# Nanobody mutations at the surface of a bacterial DUF736 protein

The starting design was a 117-residue nanobody (VHH) that sat against loops and strands of its target, a bacterial DUF736 domain-containing protein. Every structure and binding effect described here was predicted by computation, and none was measured.

Target sequence: MQIEHSYVRESTRDGVAYEGRVVNFDLDGAIILQPRAKRQDSSPDFTIGYLIQPRNGRSRWVDAGVAWLNDEREPDTIPGGKYLTLRFKLKSGDMTMFAFPQVDEDGALLPDWTLEMGKASAEQALDDHNPF

Starting nanobody: QVQLVESGGGLVQAGGSLRLSCAASGITSSNYIAAWYRQDPGKQRALVARIDNRGNAGYDDSVKGRFTISRDNAKNTVHLQMNSLKPEDTAVYYCNAFVISEPEHYWGQGTQVTVSS

Predicted starting complex, target first:
Amino acid sequence: MQIEHSYVRESTRDGVAYEGRVVNFDLDGAIILQPRAKRQDSSPDFTIGYLIQPRNGRSRWVDAGVAWLNDEREPDTIPGGKYLTLRFKLKSGDMTMFAFPQVDEDGALLPDWTLEMGKASAEQALDDHNPF
Amino acid sequence: QVQLVESGGGLVQAGGSLRLSCAASGITSSNYIAAWYRQDPGKQRALVARIDNRGNAGYDDSVKGRFTISRDNAKNTVHLQMNSLKPEDTAVYYCNAFVISEPEHYWGQGTQVTVSS
Repeated sequence: MQIEHSYVRESTRDGVAYEGRVVNFDLDGAIILQPRAKRQDSSPDFTIGYLIQPRNGRSRWVDAGVAWLNDEREPDTIPGGKYLTLRFKLKSGDMTMFAFPQVDEDGALLPDWTLEMGKASAEQALDDHNPF
Repeated sequence: QVQLVESGGGLVQAGGSLRLSCAASGITSSNYIAAWYRQDPGKQRALVARIDNRGNAGYDDSVKGRFTISRDNAKNTVHLQMNSLKPEDTAVYYCNAFVISEPEHYWGQGTQVTVSS
């Protein structure tokens, strides 16, 4: 039995930069990060789509928030020199996560980036199938 | 408040060994990526080794096979075992922690390593 974990990876799908899955107390589903046009350097680089899979009915993608790709050329502490900031705009309030590259035992980059929660926040009960 | 305190530097003859230690406080061990940097006079700090919060390490090519980075999560410490030291390893060494949940870098004060021929 495989336990699902939160991750993203670079996608090969047209129009999708990153794809993955978020699993926590608020979310349990597939996500995609799609590029968006920027007016300013500080503007988000991506929109986040979240897959709603109702028990009865068709699955659909909903607008779940925005994300930034951060370039950390100096210092080089982060493998690959990049990480993502994801801001999910839940009905219960914004939730921030960060995605960091991983390496194997030999120091080579792995395809999956680990998603981590931002600063501690109160856990919230999931109250429907569309948290957005 | 995140604090990093280095120790273990000093003077050693070429071919010798040193073990650097970095004590972290104000942050839990699972919440940071750690690294050792070196700085030569008039130059920017350069990465020597890094270790992620899962314990997987990476090294600059010039130290592979001679240096080993490790972490003790129970004591919240990070170490650099420096073997087969060469005069060119002489530098100030800095502990760095990248705090995942902020995100932000923190630095120690540095510890001098001097390798005599």

The target loop from Pro75 to Pro79 lay across both CDR and framework residues. Binder Ile33, Ala35 and Arg50 surrounded target Thr77, to which binder Tyr37 and Asn96 hydrogen-bonded. In CDR2, binder Arg54 and Asn56 reached the target stretch from Gln102 to Asp104. CDR3 covered the aromatic patch of target Tyr83, Phe98 and Phe100 and extended toward target Glu116 and Lys119.

Each variant was built on, and compared with, the best design up to that point, called the parent sequence.

## 1. Asn56Tyr, Ile100Arg, Ser101Gln

Together, Asn56Tyr, Ile100Arg and Ser101Gln were predicted to strengthen binding. In CDR3, binder Arg100 kept the isoleucine's contact with target Phe100 and added a salt bridge to target Glu116. Arginine suits such a site, since its long stem can lie on a ring while its charged tip reaches an acid.

Binder Gln101 preserved the backbone pairing with target Lys119 and added a hydrogen bond to the backbone of target Met117. In CDR2, Tyr56 gave up a bond to the target Val103 backbone but extended to target Glu105, and binder Arg54 now bonded that backbone. Elsewhere, binder Asn31 gained a bond to target Glu116, while binder Phe98 lost contact with target Tyr83. No single mutation could be credited, and all three were carried forward in the new parent sequence.

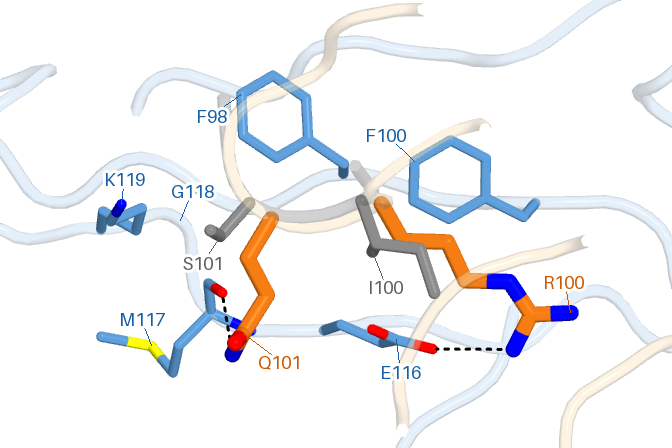
Ser101Gln and Ile100Arg near target Phe100, Glu116, Met117 and Lys119, with old side chains in gray, new ones in orange and target residues in blue. Here and below, any dashes link polar atoms that lie close in one sampled model; the text goes by what most predictions agree on, which may be fewer bonds.

## 2. Arg54Tyr, Arg100Phe, Gln101Gly

The combination of Arg54Tyr, Arg100Phe and Gln101Gly was predicted to weaken binding greatly, and the parent sequence stayed. The complex could not be modelled reliably, so any explanation rests on the old contacts. Phenylalanine cannot form the salt bridge to target Glu116, and glycine has no side chain to offer the target Met117 backbone.

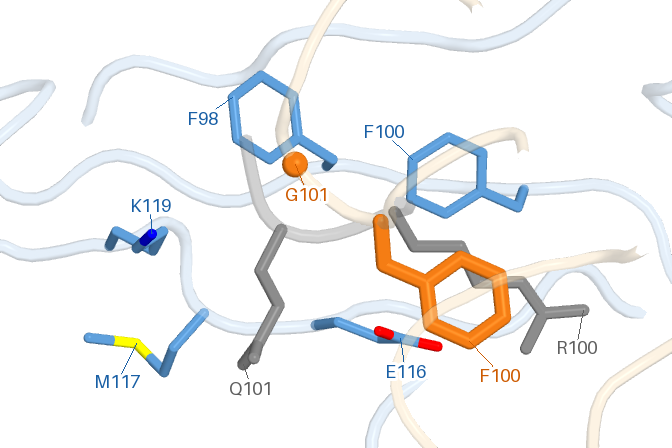
Arg100Phe and Gln101Gly laid onto the parent's pose, with target Phe100, Glu116 and Met117.

## 3. Arg54Gly, Tyr56Asn, Arg100Phe

With Arg54Gly, Tyr56Asn and Arg100Phe, the modelled interface deteriorated sharply, and the variant was dropped. Binder Gly54 made no lasting contact, although Asn56 took back the bond to the target Val103 backbone. The new phenylalanine still lay against target Phe100 but had no link to target Glu116, suggesting that ring contact alone was a poor substitute for arginine.

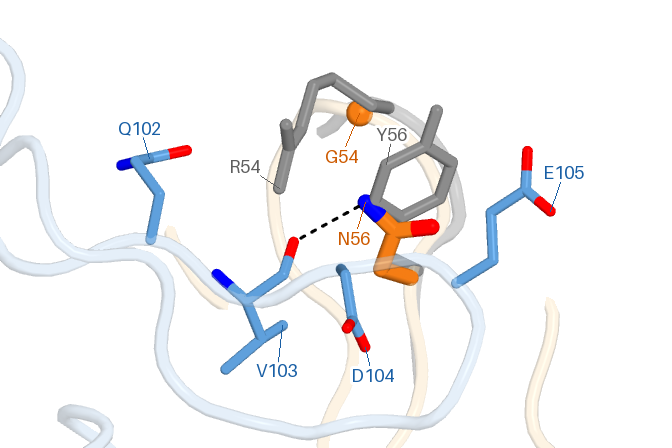
Tyr56Asn and Arg54Gly beside target Gln102, Val103, Asp104 and Glu105.

## 4. Ile33Ser, Glu102Tyr, Pro103Phe

Introducing Ile33Ser, Glu102Tyr and Pro103Phe was computed to be highly unfavorable, and no dependable binding mode emerged. In the retained parent sequence, binder Ile33 touched target Thr77, Pro103 nestled against target Tyr83 and Phe98, and binder Glu102 was peripheral. Replacing a compact, rigid proline with a large ring may have disturbed the shape of CDR3.

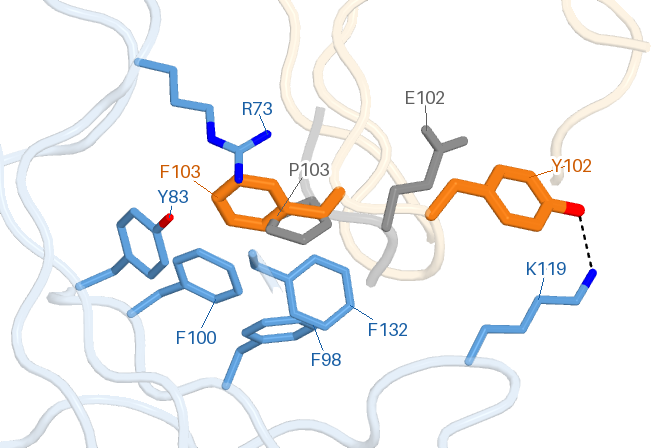
Pro103Phe and Glu102Tyr with target Tyr83, Phe98, Lys119 and Phe132.

## 5. Arg54Tyr, Asn96Gln, Arg100Ile

Arg54Tyr, Asn96Gln and Arg100Ile were predicted to diminish binding severely and were discarded. The nanobody's placement was uncertain. Isoleucine at binder position 100 forfeits the salt bridge, but the starting design had accommodated it. Losing binder Arg54's bond to target Val103, or lengthening the amide that bonded target Thr77, may therefore have contributed.

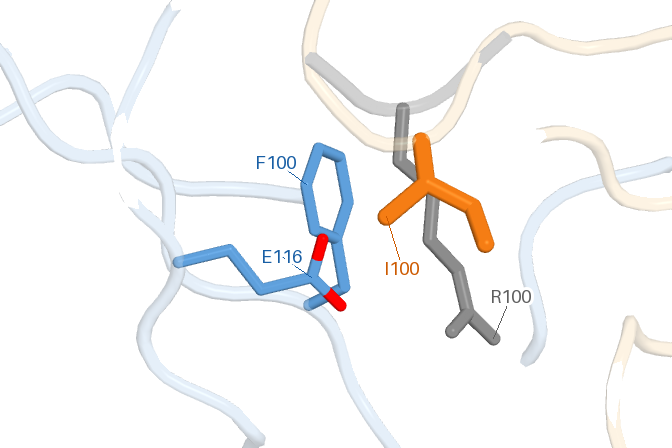
Arg100Ile superimposed on the parent's pose, next to target Phe100 and Glu116.

## 6. Arg54Gln, Tyr56Arg, His105Ser

Predicted binding weakened markedly with Arg54Gln, Tyr56Arg and His105Ser, so none was kept. Binder Gln54 lost its hold on the target, while Arg56 bonded the target Val103 backbone but lacked tyrosine's contact with target Glu105. Binder His105 had rested on target Pro75, whereas the smaller serine only grazed target Glu74. Renewed contact between binder Phe98 and target Tyr83 evidently did not compensate.

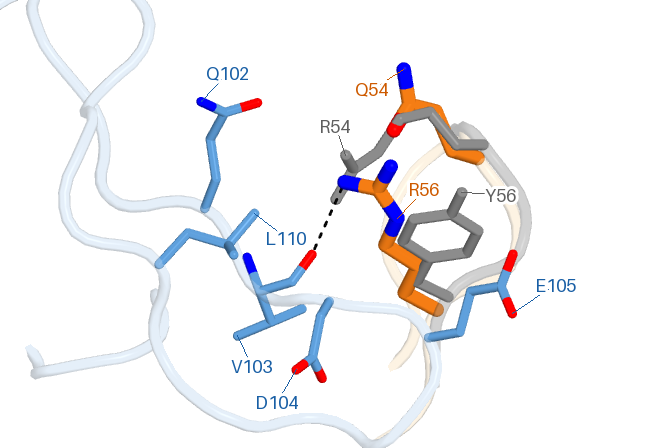
Tyr56Arg and Arg54Gln along target Gln102 to Glu105.

## 7. Ile33Tyr, Arg50Ile, Arg54Val

The variant carrying Ile33Tyr, Arg50Ile and Arg54Val was computed to be strongly unfavorable and was set aside. It gave no trustworthy structure of the complex. Binder Arg50 and Arg54 had bonded the backbone at target Asp76 and Val103, which hydrocarbon side chains cannot do. Tyrosine may also have crowded target Thr77.

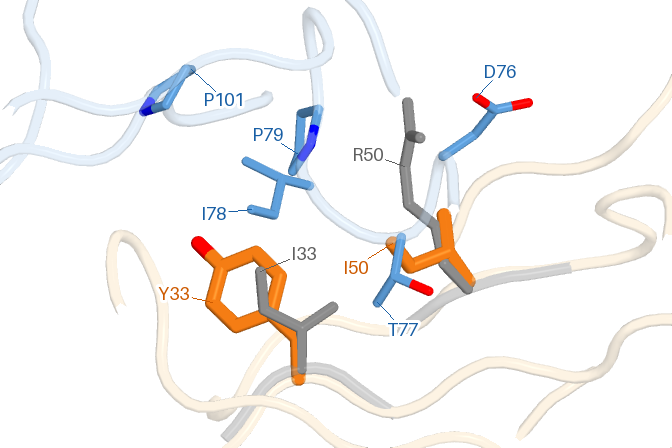
Arg50Ile and Ile33Tyr laid onto the parent's pose, beside target Asp76, Thr77 and Pro79.

## 8. Ala35His, Arg50Trp, Gln101Tyr

Ala35His, Arg50Trp and Gln101Tyr were predicted to weaken binding substantially, leaving the parent sequence in place. New contacts could not be assigned with confidence. Binder Ala35 and Arg50 had both lain against target Thr77, so bulky rings there plausibly left too little room for the target loop.

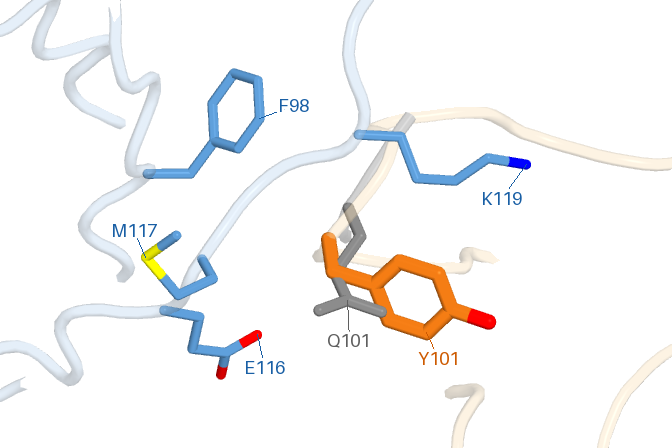
Gln101Tyr with target Phe98, Glu116, Met117 and Lys119.

## 9. Tyr56Arg, Phe98Gln, Gln101Pro

A steep fall in predicted binding followed Tyr56Arg, Phe98Gln and Gln101Pro, which were not retained. The docking was unreliable, but chemistry suggests possible causes. Proline lacks the backbone NH and could disrupt the pairing with target Lys119, while glutamine at binder position 98 removes the ring that covered target Ile78 and Phe100.

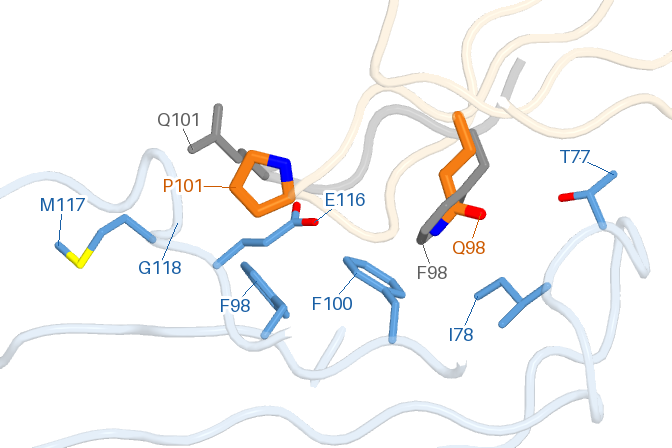
Gln101Pro and Phe98Gln near target Ile78, Phe100, Met117 and Gly118.

## 10. Asn31Ser, Asp52Val, Phe98Glu

Combining Asn31Ser, Asp52Val and Phe98Glu was computed to be very unfavorable, and the parent sequence stood. No well-defined complex resulted. Binder Asn31 had bonded target Glu116, and binder Asp52 had only brushed target Val103. A likely cost was placing a carboxylate against the nonpolar target Ile78 and Phe100, on a surface already rich in acids.

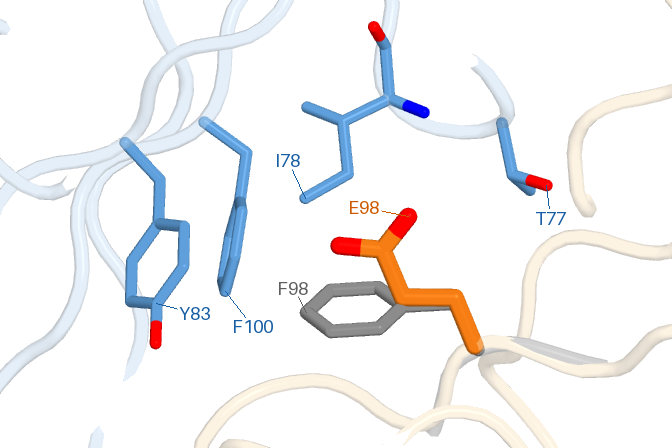
Phe98Glu overlaid on the parent's pose, among target Thr77, Ile78, Tyr83 and Phe100.

## 11. Asn31Lys, Tyr56Lys, His105Asn

Asn31Lys, Tyr56Lys and His105Asn were predicted to diminish binding greatly and went no further. The variant found no convincing position on the target. Both lysines replaced residues that touched target acids, so opposite charge alone was apparently insufficient. Losing the rings that lay on target Val103 and Pro75 may have outweighed any attraction.

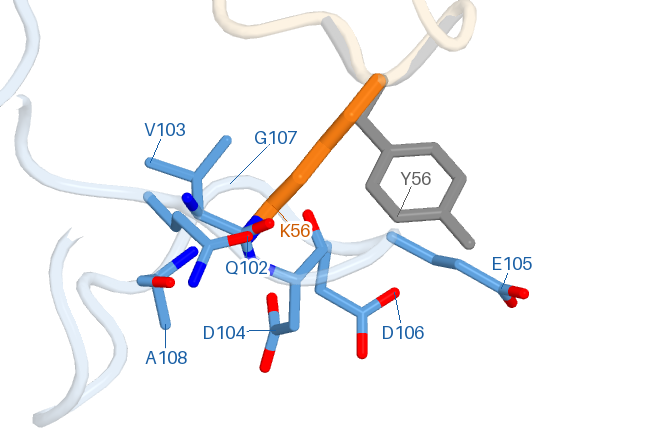
Tyr56Lys placed on the parent's pose, facing target Val103, Asp104 and Glu105.

## 12. Glu102Trp, Pro103Leu, His105Phe

The modelled interface deteriorated badly under Glu102Trp, Pro103Leu and His105Phe, and the set was dropped. Its geometry was too uncertain to read. Binder Pro103 had met target Tyr83 and Phe98, and binder His105 had met target Pro75. Larger hydrophobic groups did not help here, perhaps because the fit depended on loop shape.

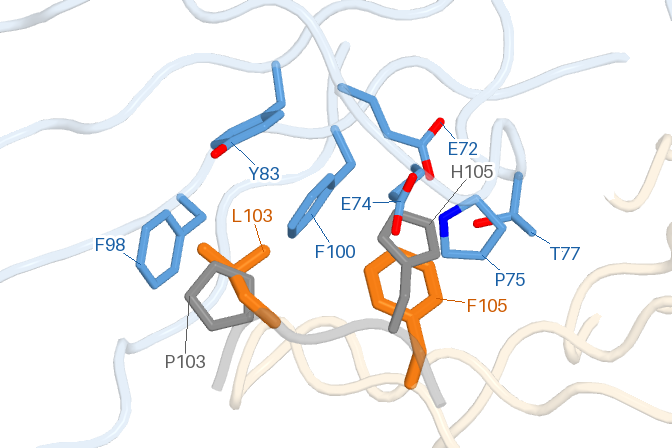
His105Phe and Pro103Leu with target Glu74, Pro75, Tyr83 and Phe98.

## 13. Tyr56Asn, Gln101Asp, Glu102Lys

With Tyr56Asn, Gln101Asp and Glu102Lys, binding was predicted to be far weaker, so the parent sequence remained. Binder Asp101 kept the backbone pairing with target Lys119 but lost the bond to target Met117, and binder Asn31 let go of target Glu116. Binder Asn56 bonded the target Val103 backbone in place of tyrosine's packing there, and binder Lys102 stayed marginal. Repulsion between the new aspartate and target Glu116 is possible, but these modest contact changes did not fully explain the loss.

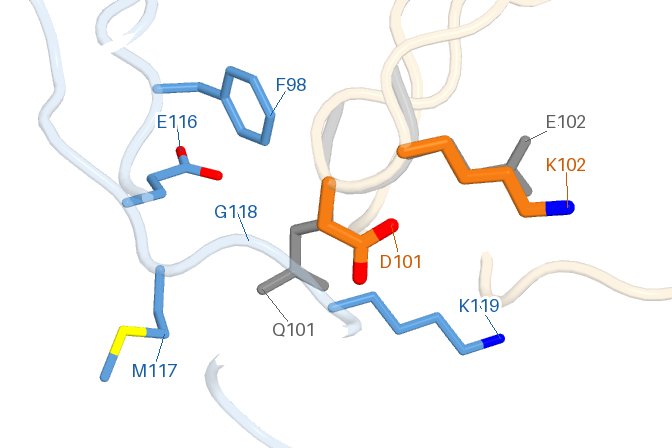
Gln101Asp and Glu102Lys beside target Phe98, Glu116, Met117 and Lys119.

## 14. Ile33Leu, Arg54Phe, Arg100Asn

The mutations Ile33Leu, Arg54Phe and Arg100Asn were computed to be highly unfavorable and were left behind. Without a reliable complex, the cause could only be inferred. Asparagine is too short and neutral to replace arginine across target Phe100 and Glu116, and a phenylalanine side chain cannot hydrogen-bond to target Val103. The conservative change beside target Thr77 could not be judged separately.

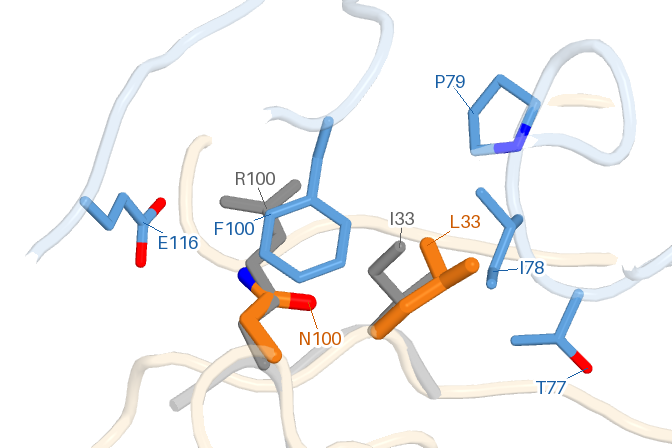
Arg100Asn and Ile33Leu laid onto the parent's pose, with target Thr77, Phe100 and Glu116.

## 15. Ala35Thr, Arg50Tyr, Phe98Leu

Ala35Thr, Arg50Tyr and Phe98Leu were predicted to weaken binding sharply and were not adopted. The resulting orientation was doubtful. All three binder positions had lined the target loop between Asp76 and Pro79, and reshaping them together may have spoiled a close fit.

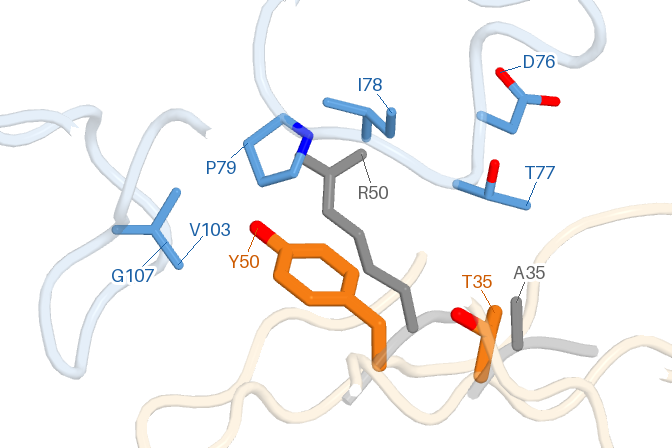
Arg50Tyr and Ala35Thr around target Asp76, Thr77, Ile78 and Pro79.

## 16. Arg50Gln, Arg54Asp, Arg100His

Computed binding diminished steeply with Arg50Gln, Arg54Asp and Arg100His, and the parent sequence was kept. No credible arrangement was obtained. The arginines had engaged target Asp76, Val103 and Glu116, respectively. Removing their positive charges while adding an acid probably suited this acidic site poorly.

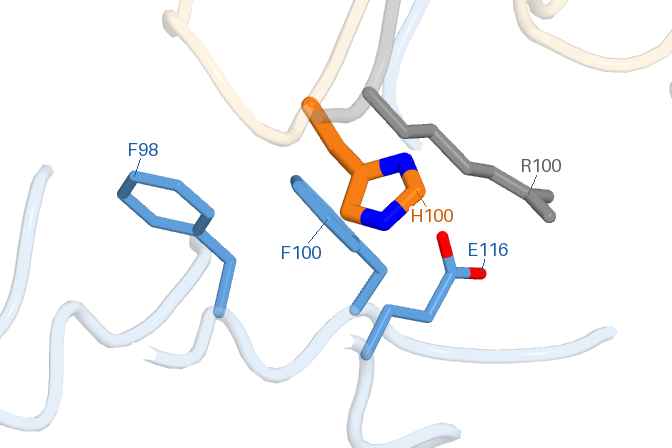
Arg100His superimposed on the parent's pose, near target Phe98, Phe100 and Glu116.

## 17. Asn31Asp, Asp52Ser, Arg100Gln

After Asn31Asp, Asp52Ser and Arg100Gln, the modelled interface deteriorated greatly, and the variant was discarded. Binder Gln100 still lay on target Phe100 without the salt bridge, and neither binder Asp31 nor Ser52 held a persistent contact. Bonds to the target Val103 and Met117 backbones also disappeared, as did binder Ala35's contact with target Thr77. New contacts from binder His105 and Trp107 around target Glu74 did not make up the difference. Leaving target Glu116 without a partner was plausibly part of the cost.

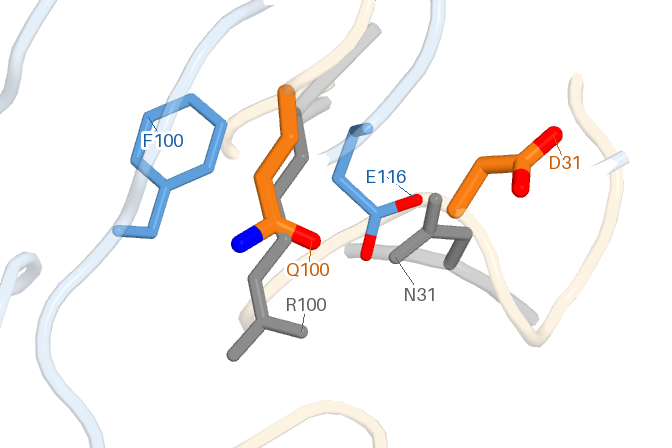
Arg100Gln and Asn31Asp next to target Phe100 and Glu116.

## 18. Ile33Gln, Arg50Lys, Ala57Arg

Ile33Gln, Arg50Lys and Ala57Arg were predicted to boost binding and were carried forward. Binder Gln33 replaced nonpolar contact with a hydrogen bond to the target Thr77 backbone. Binder Lys50 kept the positive charge and the bond to the target Asp76 backbone, though not arginine's contact with target Thr77 and Pro79. Binder Ala57 had skimmed target Gly107, and Arg57 had no stable partner, so any benefit from it may have been longer-range attraction to the acidic surface.

Binder Tyr37 gained contact with target Glu74 and a bond to the target Pro75 backbone, losing its bond to the target Thr77 backbone. Binder Tyr56 reached target Gly107, while binder Asn31 and Ala35 lost their contacts. A better polar match to the target loop may explain the gain, but no mutation was tested alone.

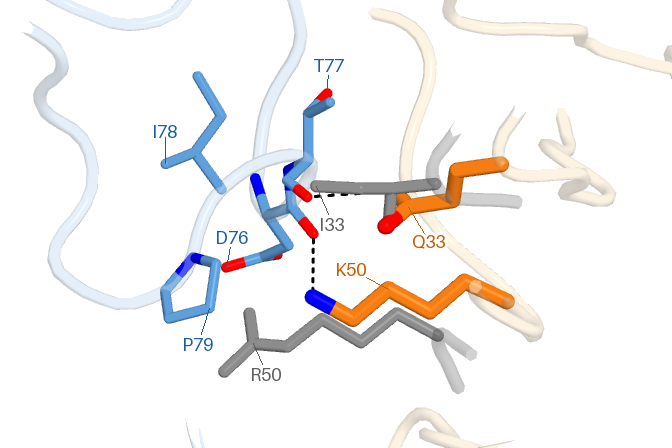
Arg50Lys and Ile33Gln beside target Asp76, Thr77, Ile78 and Pro79.

## The resulting design

Variant 18 was the best design overall, with a confidently modelled interface and far better predicted binding than the start. It carried Ile33Gln, Arg50Lys, Asn56Tyr, Ala57Arg, Ile100Arg and Ser101Gln.

Final nanobody: QVQLVESGGGLVQAGGSLRLSCAASGITSSNYQAAWYRQDPGKQRALVAKIDNRGYRGYDDSVKGRFTISRDNAKNTVHLQMNSLKPEDTAVYYCNAFVRQEPEHYWGQGTQVTVSS

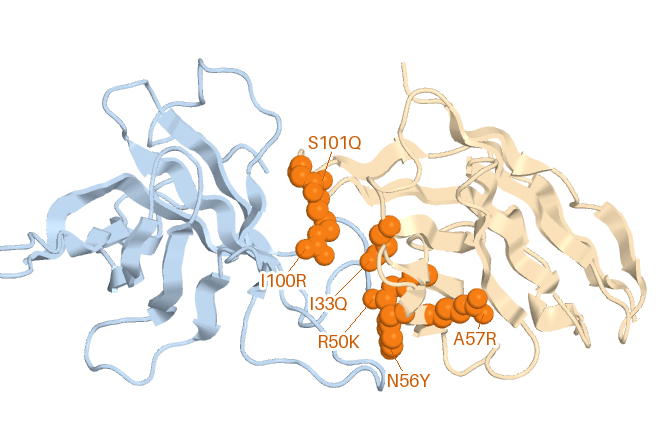
The whole final complex, with the target in pale blue, the binder in pale orange and side chains that differ from the start as orange spheres.

## What this target wants from a binder

Because mutations always came in groups, preferences at single positions are inferences. Around the target loop from Glu74 to Ile78, the predictions favored hydrogen-bond donors aimed at the backbone: binder Gln33, Tyr37 and a lysine or arginine at position 50. Binder Leu47, His105 and Trp107 supplied packing, Ala35 stayed small, and binder Phe98 spanned target Ile78 and Phe100.

Along the target strands, the predictions favored binder Arg100, which combined contact with target Phe100, a salt bridge to target Glu116 and, in the final model, a bond to target Thr114. Binder Gln101 paired with the target Lys119 backbone and ended up bonded to target Glu116. The compact binder Pro103 fitted target Tyr83, Phe98 and Phe132, beside a salt bridge from binder Glu104 to target Arg73. At target Val103, the favored pair was binder Arg54 as a donor and Tyr56 as a flat packing surface.

The predictions disfavored combinations that removed positive charge from binder positions 50, 54 or 100, crowded target Thr77 with rings, replaced binder Phe98 or Pro103, or introduced acids near target Glu116. Added positive charge fared poorly in the variants where it displaced binder Tyr56, so the favored pattern was positive charge with the existing ring contacts preserved.